Mutating an antibody Fv against an HTH hxlR-type domain protein

The target was an HTH hxlR-type domain-containing protein from Candidatus Kaiserbacteria: MPRKLPKVCTDCPMSTATKLVGDFWLLLILRALIATSPLRFTQLVELLPGISRRTLTLKLKLAEEEGLITRTEFLVHPPRVEYAITSYGKKLKPVLTAINTFANVPK

The starting antibody Fv was: VH: EVQLLESGGGLVQPGGSLRLSCAASGITISDVPQMYWVRQAPGKGLEWIGSILNIVKILTYYADSAKGRFTISRDNSKNTLYLQMNSLRAEDTAVYYCARPSEDFSGAILLWGQGTLVTVSS VL: DIQMTQSPSSLSASVGDRVTITCQASESVSSYYLAWYQQKPGKAPKLLIYRASSLQSGVPSRFSGSGSGTDFTLTISSLQPEDFATYYCQQWTLDGKIRVTFGGGTKVEIK

Computed backbone of the complex, before any changes:
């Protein structure tokens, strides 16, 4: 639970967006899926060095609940689950670009 | 207009080294999650050399023909991708392309440079 | 390592002909990561088809792709003069490492 959220504006679009784009692993998971979709869980672990499997599980569930990704289970042998970016999730691409631009500004 | 421009090709003796550059314009390579090097020997088909990924950390992957001899790197301040080639052999003679996948990434290469010729000959 | 075998290696055809080119993978590959390219002499390749069957923007509708698993096909429904070129399939796989393989190419020549 965030400790510094504005108390007076829980339904503000900026507050809602900040919770999503301010989540380190959520944003990098989305960067990976924008870069490459569809992917299996193990492929996401490979592309996201340092993420724990527990963290990846929690953030994928959040991303699906927010409509940013889809989770597709294939009833094949062996079982296969794939994650893919949605059209809504792709709307974060300009945000990722802006973050990258800032990250490359000399101090 | 987005462009990739390779340079640094030329004639080199077997066992020699050469560094290729790929200058990007119209895009910022630090924002691009994947870039590729692909080569084509004269009269032959396309061969993937390697990829550089930038999602969390820089990850590089190489074809077996390039492992241990070639290194992909980049310099964000110069907006330039590099291919360092060491221990060159005659079979490394090819046109070398740098490449960028499509925005709707599917493993497909949308943007290719013009290519730079490397000739490895005595 | 995944091998991509294109057939035929070359063909001769007339304007208006239907042309079919096949690409066979040595193991199952994802159609999401299967692409086709056109290359004319002295030029860099141009993307035609991605995700096995999706037409790249600006590519004429006479080009189509199909297939899954190990077998993939590029079809030109009515060959035009500008379609005489070499065609390549390409797969991309991430399974412990990235592996990218192009087919050997199919040269389409005027009859």
């Amino acid at each position: 639970m965030p400790r510094k959220l504005p108390k007076v504006c829980t339904d503000c679009p900026m507050s809602t967006a900040t919770k999503l784009v301010g989540d380190f692993w959520l944003l990098l998971i989305l960067r990976a899926l924008i870069a490459t979709s569809p992917l299996r869980f193990t492929q996401l672990v490979e592309l996201l060095p340092g993420i724990s499997r527990r963290t990846l599980t929690l953030k994928l569930k959040l991303a699906e609940e927010e409509g940013l990704i889809t989770r597709t289970e294939f009833l094949v042998h062996p079982p296969r689950v794939e994650y893919a970016i949605t059209s809504y999730g792709k709307k974060l691409k300009p945000v990722l670009t802006a973050i990258n631009t800032f990250a490359n500004v000399p101090k | 207009e987005v462009q990739l421009l390779e340079s640094g090709g030329g004639l080199v003796q077997p066992g020699g080294s050469l560094r290729l550059s790929c200058a990007a314009s119209g895009i910022t390579i630090s924002d691009v999650p994947q870039m590729y090097w692909v080569r084509q020997a004269p009269g032959k088909g396309l061969e993937w050399i390697g990829s550089i990924l930038n999602i969390v950390k820089i990850l590089t992957y190489y074809a077996d023909s390039a492992k241990g001899r070639f290194t992909i790197s980049r310099d964000n301040s110069k907006n330039t991708l590099y291919l360092q080639m060491n221990s060159l052999r005659a079979e490394d003679t090819a046109v070398y392309y740098c490449a960028r996948p499509s925005e709707d990434f599917s493993g497909a290469i949308l943007l290719w440079g013009q290519g730079t010729l490397v000739t490895v000959s005595s | 390592d995944i091998q991509m075998t294109q057939s035929p290696s070359s063909l001769s055809a007339s304007v208006g002909d239907r042309v079919t080119i096949t690409c066979q993978a040595s193991e199952s590959v994802s159609s999401y990561y299967l692409a086709w390219y056109q290359q004319k002499p002295g030029k860099a390749p141009k993307l035609l088809i991605y995700r096995a069957s999706s037409l790249q923007s600006g590519v004429p509708s006479r080009f189509s792709g199909s297939g899954s698993g190990t077998d993939f096909t590029l079809t030109i429904s009515s060959l035009q003069p500008e379609d005489f070129a070499t065609y390549y399939c390409q797969q991309w796989t991430l399974d412990g490492k990235i592996r990218v393989t192009f087919g050997g190419g199919t040269k389409v020549e005027i009859k």

Numbering runs sequentially along each chain. Antibody residues are marked VH or VL, and unmarked residues belong to the target. All structures and binding outcomes here were computed, not measured.

The site combined a largely hydrophobic patch (Leu28, Ala32, Leu47, Leu48, Pro49) beside Arg31, a stretch from Ala35 to Pro38, and polar helical residues including Lys90, Thr97, Asn100 and Asn104. CDR-H2 covered the patch, CDR-H3 and VL met the stretch, and CDR-H1 reached the polar helix. The starting Fv served as the first running best.

Step 1. VH p.Asn54Glu, VH p.Val56Ile and VL p.Tyr33Met together were predicted to bind far worse. VH Asn54 had made a backbone hydrogen bond to Arg31, VH Val56 had rested on the hydrophobic patch, and VL Tyr33 had gripped Thr36 through Pro38. The variant could not be placed reliably, and no single mutation could be blamed.

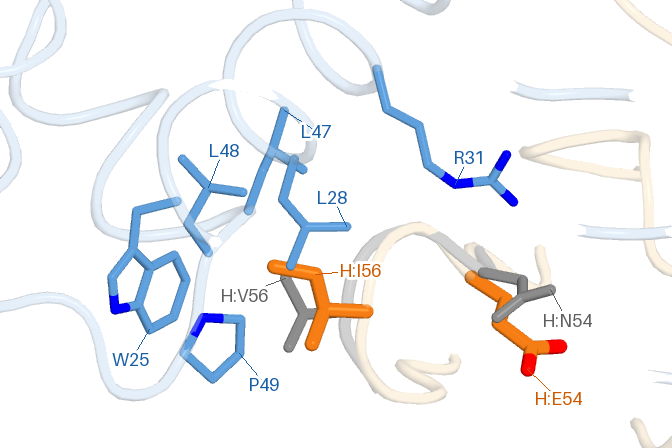
VH p.Val56Ile and p.Asn54Glu are overlaid on the earlier pose near Leu28, Arg31 and Pro49, with old side chains gray, new ones orange and target residues blue. Throughout, dashed lines are the polar contacts of just the one model drawn; the text counts only contacts that most of the models share.

Step 2. With VL p.Tyr32Met, the Fv was predicted to bind better, and it became the running best. Both side chains lay against Pro38, so the contacts did not explain the gain. Flexible methionine may simply have fitted the proline ring more comfortably.

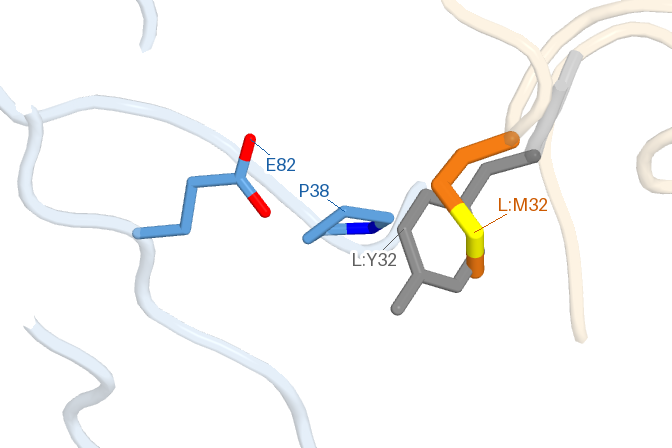
VL p.Tyr32Met is shown with Pro38 and Glu82.

Step 3. VH p.Ile55Asp was predicted to bind far worse. The isoleucine had nestled against Arg31, Ala32 and Leu47, and without it no dependable pose emerged. Despite the nearby arginine, this spot probably needed hydrocarbon, since burying a charge means stripping away its water.

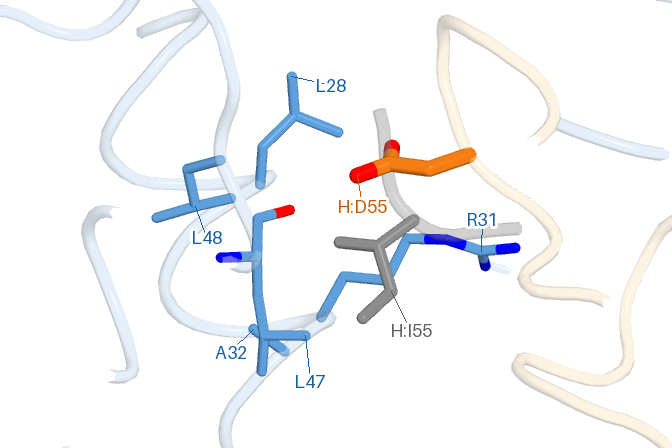
VH p.Ile55Asp is overlaid on the earlier pose near Arg31, Ala32 and Leu47.

Step 4. Combining VH p.Ser30Glu, p.Pro33Ala and p.Ile55Lys gave a variant predicted to bind far worse. VH Ser30 had hydrogen-bonded to Asn100 and Asn104, and VH Pro33 had touched Ala35. The new arrangement was uncertain. A charge at VH 55 was again a plausible cause, though it was not isolated.

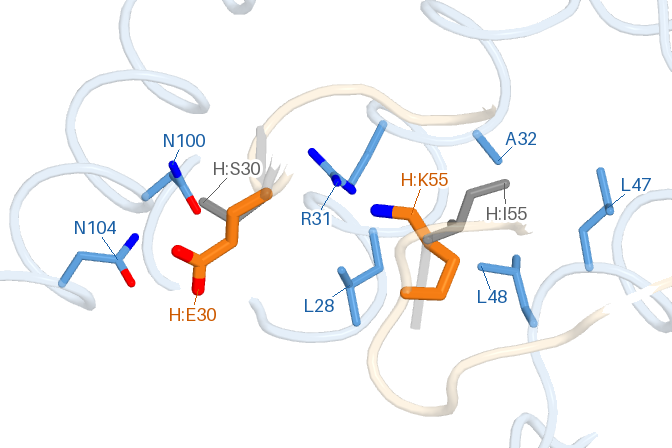
VH p.Ile55Lys and p.Ser30Glu are overlaid on the earlier pose near Arg31, Leu47, Asn100 and Asn104.

Step 5. VH p.Ser102Met with VL p.Leu94Thr was predicted to bind far worse. VH Ser102 had made no lasting contact, whereas VL Leu94 had leaned on Gln43, Glu46 and Leu47. Smaller, more polar threonine may have covered them poorly, but no trustworthy pose was available to show it.

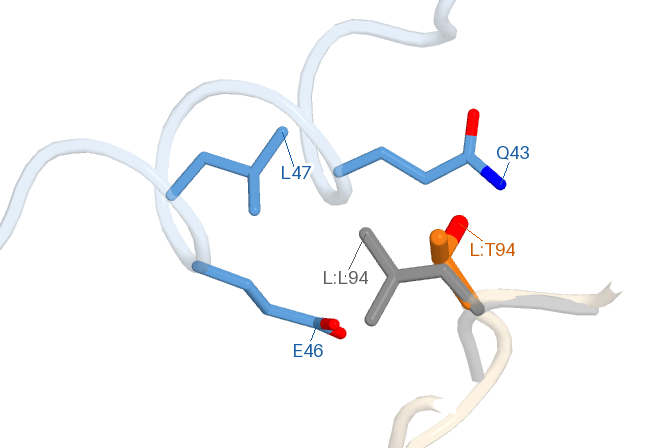
VL p.Leu94Thr is overlaid on the earlier pose beside Gln43, Glu46 and Leu47.

Step 6. The pair VH p.Leu59Arg and VL p.Leu94Glu was also predicted to bind far worse. Charges replaced leucines that had covered Pro49 and the surface around Leu47, respectively. Lost hydrophobic packing and repulsion from Glu46 were possible causes, although the pose remained unresolved.

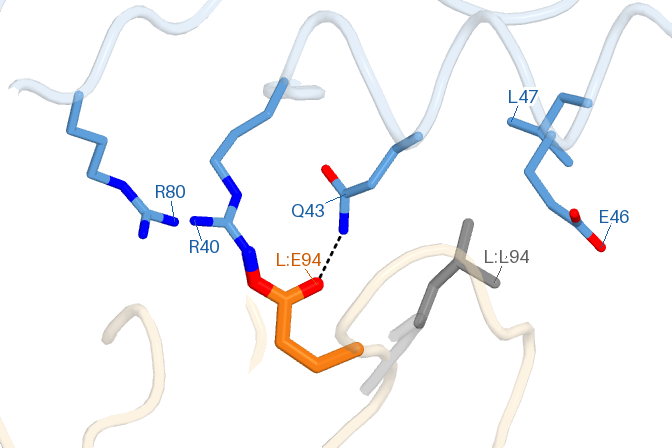
VL p.Leu94Glu is shown with Arg40, Gln43, Glu46 and Leu47.

Step 7. An Fv carrying VH p.Asn54Lys and VL p.Arg51Ser was predicted to bind far worse. VH Lys54 only grazed the like-charged Arg31, and VL Ser51 lost the arginine's hydrogen bond to the Ser37 backbone. VH Asp31 also let go of Lys93 and Thr97. A new salt bridge from VL Asp95 to Arg40 apparently did not compensate.

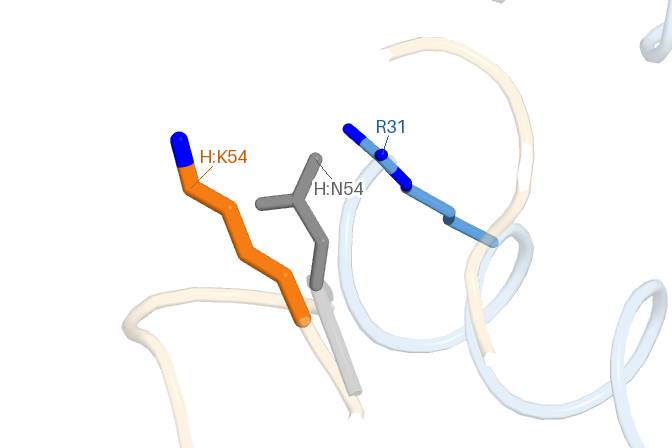
VH p.Asn54Lys is shown with Arg31.

Step 8. VH p.Asn54Gly plus VH p.Ser106Asn was predicted to bind far worse. Glycine kept the backbone bond to Arg31, and VH 106 remained a marginal contact. Elsewhere, VH Asp31 lost its bonds to Lys93 and Thr97, and VL Arg51 its bond to Ser37. Glycine's flexibility may have unsettled the loops.

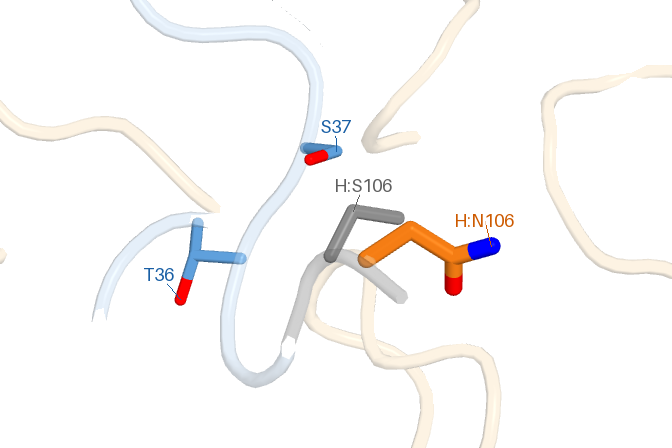
VH p.Ser106Asn is shown with Thr36 and Ser37.

Step 9. On its own, VH p.Asn54Glu was predicted to bind worse. The backbone bond to Arg31 survived, but glutamate formed no salt bridge. VH Ile55 shifted from Leu47 to Leu48, VH Gln34 lost its bond to Thr36, and VH Arg74 approached the like-charged Arg31. Asparagine may therefore have helped to position the loop.

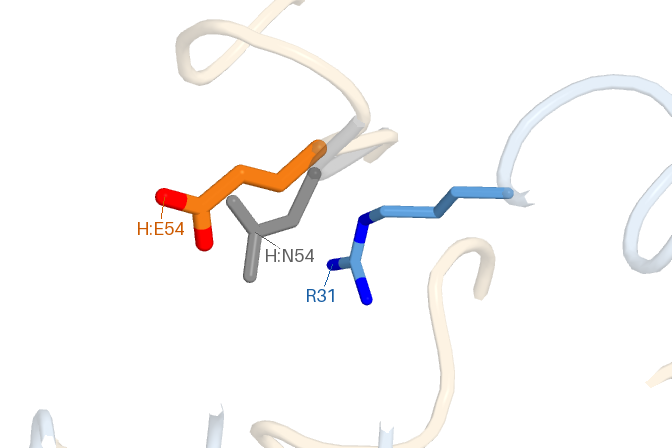
VH p.Asn54Glu is shown with Arg31.

Step 10. VH p.Ser30Met and VL p.Tyr33Glu were jointly predicted to bind far worse. VL Glu33 left Thr36 and Pro38 to form salt bridges with Arg40 and Arg80. VH Met30 bonded to Asn100 through its backbone but merely rested on Asn104, while VH Asp31 lost Lys93 and Thr97. The new salt bridges seemed a poor trade for the original fit.

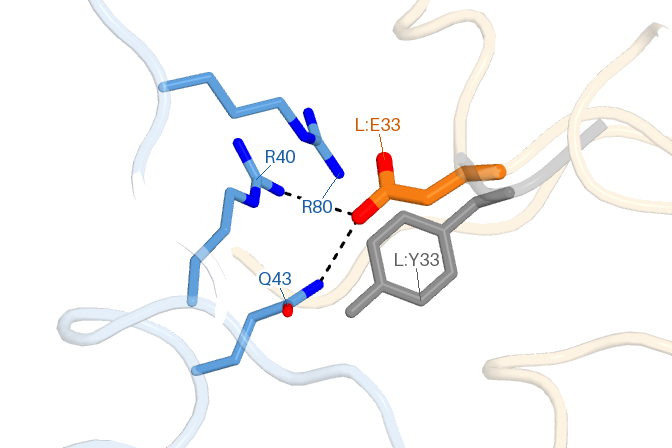
VL p.Tyr33Glu is shown with Arg40, Gln43 and Arg80, with the old binder overlaid on the new pose.

Step 11. VH p.Ser102Asn with VH p.Asp104Phe was predicted to bind better, and both were carried forward. VH Asp104 had by then only brushed Lys90. Phenylalanine packed against Ile34 and Lys90 and added a backbone-to-backbone hydrogen bond with Ile34, while VH Asn102 scarcely reached Ala35. The ring was the likelier contributor, as a lysine's long hydrocarbon stem offers a good packing surface.

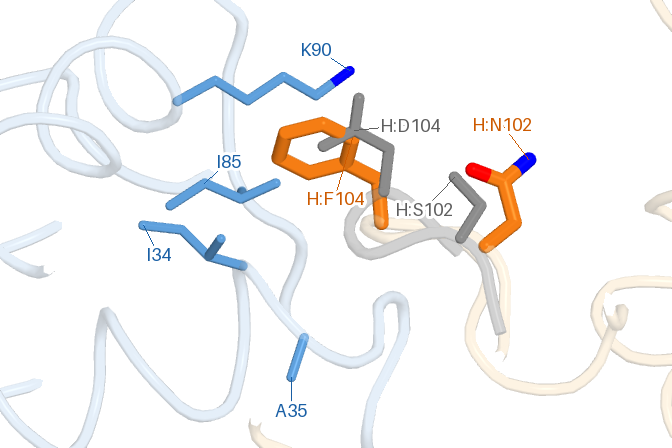
VH p.Asp104Phe and p.Ser102Asn are shown with Ile34, Ala35 and Lys90.

Step 12. Together, VH p.Asn102Leu, VH p.Phe104Lys and VL p.Tyr33Ile were predicted to bind far worse. VH Leu102 found no steady partner, and VH Lys104 lost Ile34 and hardly met Lys90. VL Ile33 kept Pro38 but gave up Thr36 and the tyrosine's hydrogen bonds to the target backbone. Losing either aromatic residue could have been costly.

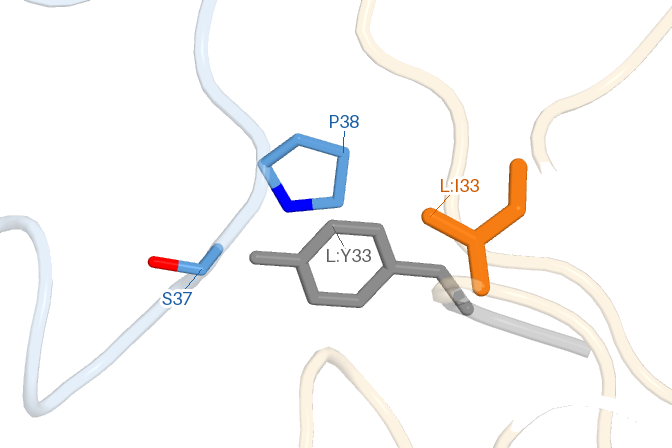
VL p.Tyr33Ile is shown with Ser37 and Pro38, with the old binder overlaid on the new pose.

Step 13. The variant with VH p.Val56Met and VL p.Lys97Asn was predicted to bind far worse. Methionine kept the valine's partners and reached Trp25, but VH Leu59 came off Pro49. VL 97 only skimmed Glu46 before and after. Crowding by the longer side chain was possible, although these modest changes did not account for so large a drop.

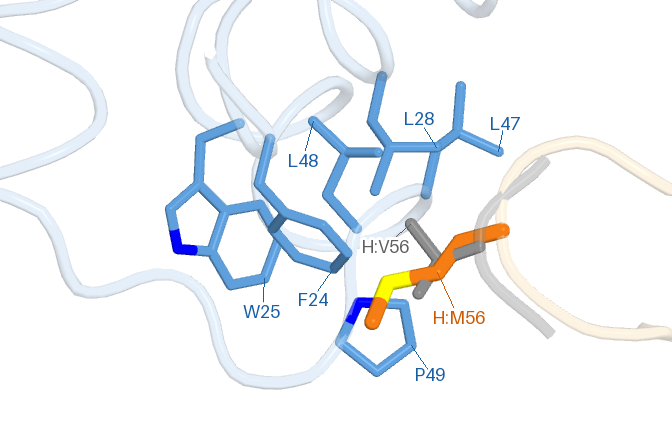
VH p.Val56Met is shown with Trp25, Leu28, Leu48 and Pro49.

Step 14. VH p.Pro33Val, VH p.Asn102Ser and VL p.Asp95Ser were predicted to bind better and gave the new running best. VH Val33 kept Ala35 and added packing on Arg31, while VL Ser95 removed a negative charge near Glu46. VH 102 returned to serine and stayed peripheral. Added packing or reduced repulsion may have outweighed the loss of VH Ile55's backbone bond to Arg31.

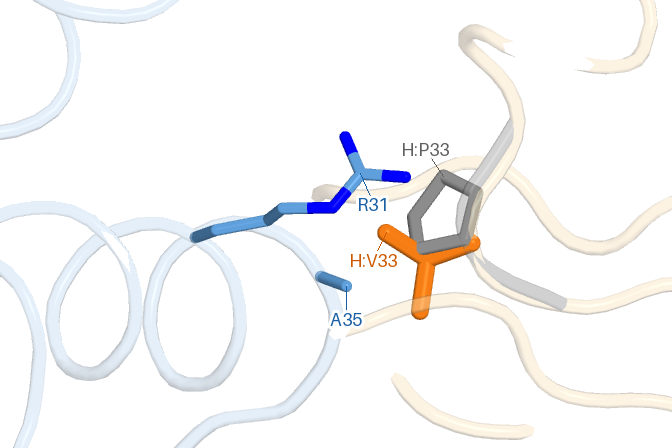
VH p.Pro33Val is shown with Arg31 and Ala35.

Step 15. Introducing VH p.Phe104Asp, VH p.Ser106Pro and VL p.Tyr33Phe left the Fv predicted to bind far worse. VH Asp104 traded packing on Ile34 for a salt bridge with Lys90. VH Pro106 and VL Phe33 still packed on the target, but lacked the hydroxyls needed to bond to its backbone. VL Arg51 lost Ser37 too, suggesting that packing alone held this loop poorly.

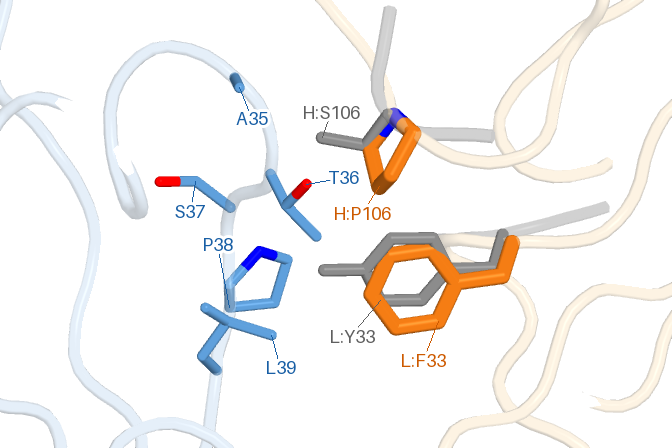
VL p.Tyr33Phe and VH p.Ser106Pro are shown with Thr36, Ser37 and Pro38.

Step 16. VH p.Val56Lys was predicted to bind far worse. Lysine reached Phe24 and hydrogen-bonded to the Pro49 backbone, but stopped packing on Leu48 and Pro49. Across the interface, VL Tyr33 and VL Trp92 came off Thr36. A long side chain here may have displaced the whole Fv, with charge an added burden.

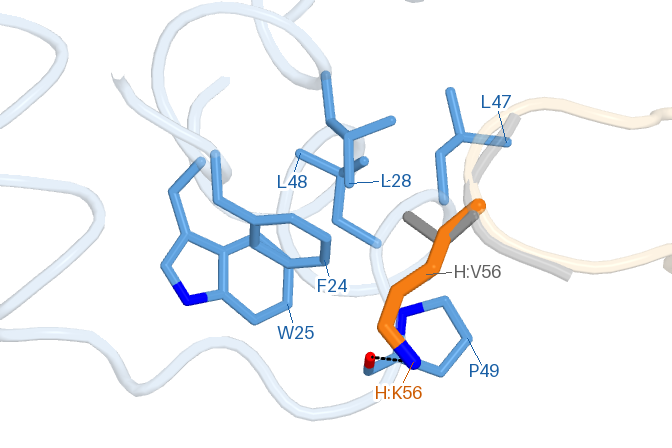
VH p.Val56Lys is shown with Phe24, Trp25, Leu28, Leu48 and Pro49.

The best design overall came from step 14. It carried VH p.Pro33Val, VH p.Asp104Phe, VL p.Tyr32Met and VL p.Asp95Ser, had a confidently modelled interface, and was predicted to bind far better than the start.

Its sequence was: VH: EVQLLESGGGLVQPGGSLRLSCAASGITISDVVQMYWVRQAPGKGLEWIGSILNIVKILTYYADSAKGRFTISRDNSKNTLYLQMNSLRAEDTAVYYCARPSEFFSGAILLWGQGTLVTVSS VL: DIQMTQSPSSLSASVGDRVTITCQASESVSSMYLAWYQQKPGKAPKLLIYRASSLQSGVPSRFSGSGSGTDFTLTISSLQPEDFATYYCQQWTLSGKIRVTFGGGTKVEIK

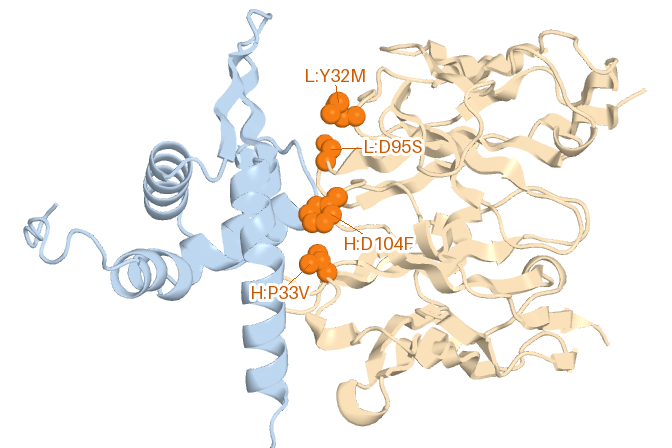
The final complex has the target in pale blue, the Fv in pale orange and side chains differing from the start as orange spheres.

Against this target, the predictions favored compact hydrophobic residues on the patch, VH Ile55 and VH Val56, with VH Asn54 beside Arg31 and methionine at VL 32 against Pro38. Those preferences rested on single mutations. Combined mutations pointed more tentatively to VH Phe104 on Ile34 and Lys90, VH Val33 on Arg31 and Ala35, leucines at VH 59 and VL 94, and a neutral VL 95 near Glu46. The favored polar contacts were those of VL Tyr33, VL Arg51 and VH Ser106 with the backbone around Ser37, and of VH Ser30 and VH Asp31 with the helix from Lys93 to Asn104. The predictions argued against charges at VH 55 or VH 56, a longer side chain at VH 56, and giving up established packing or hydrogen bonds for a new salt bridge.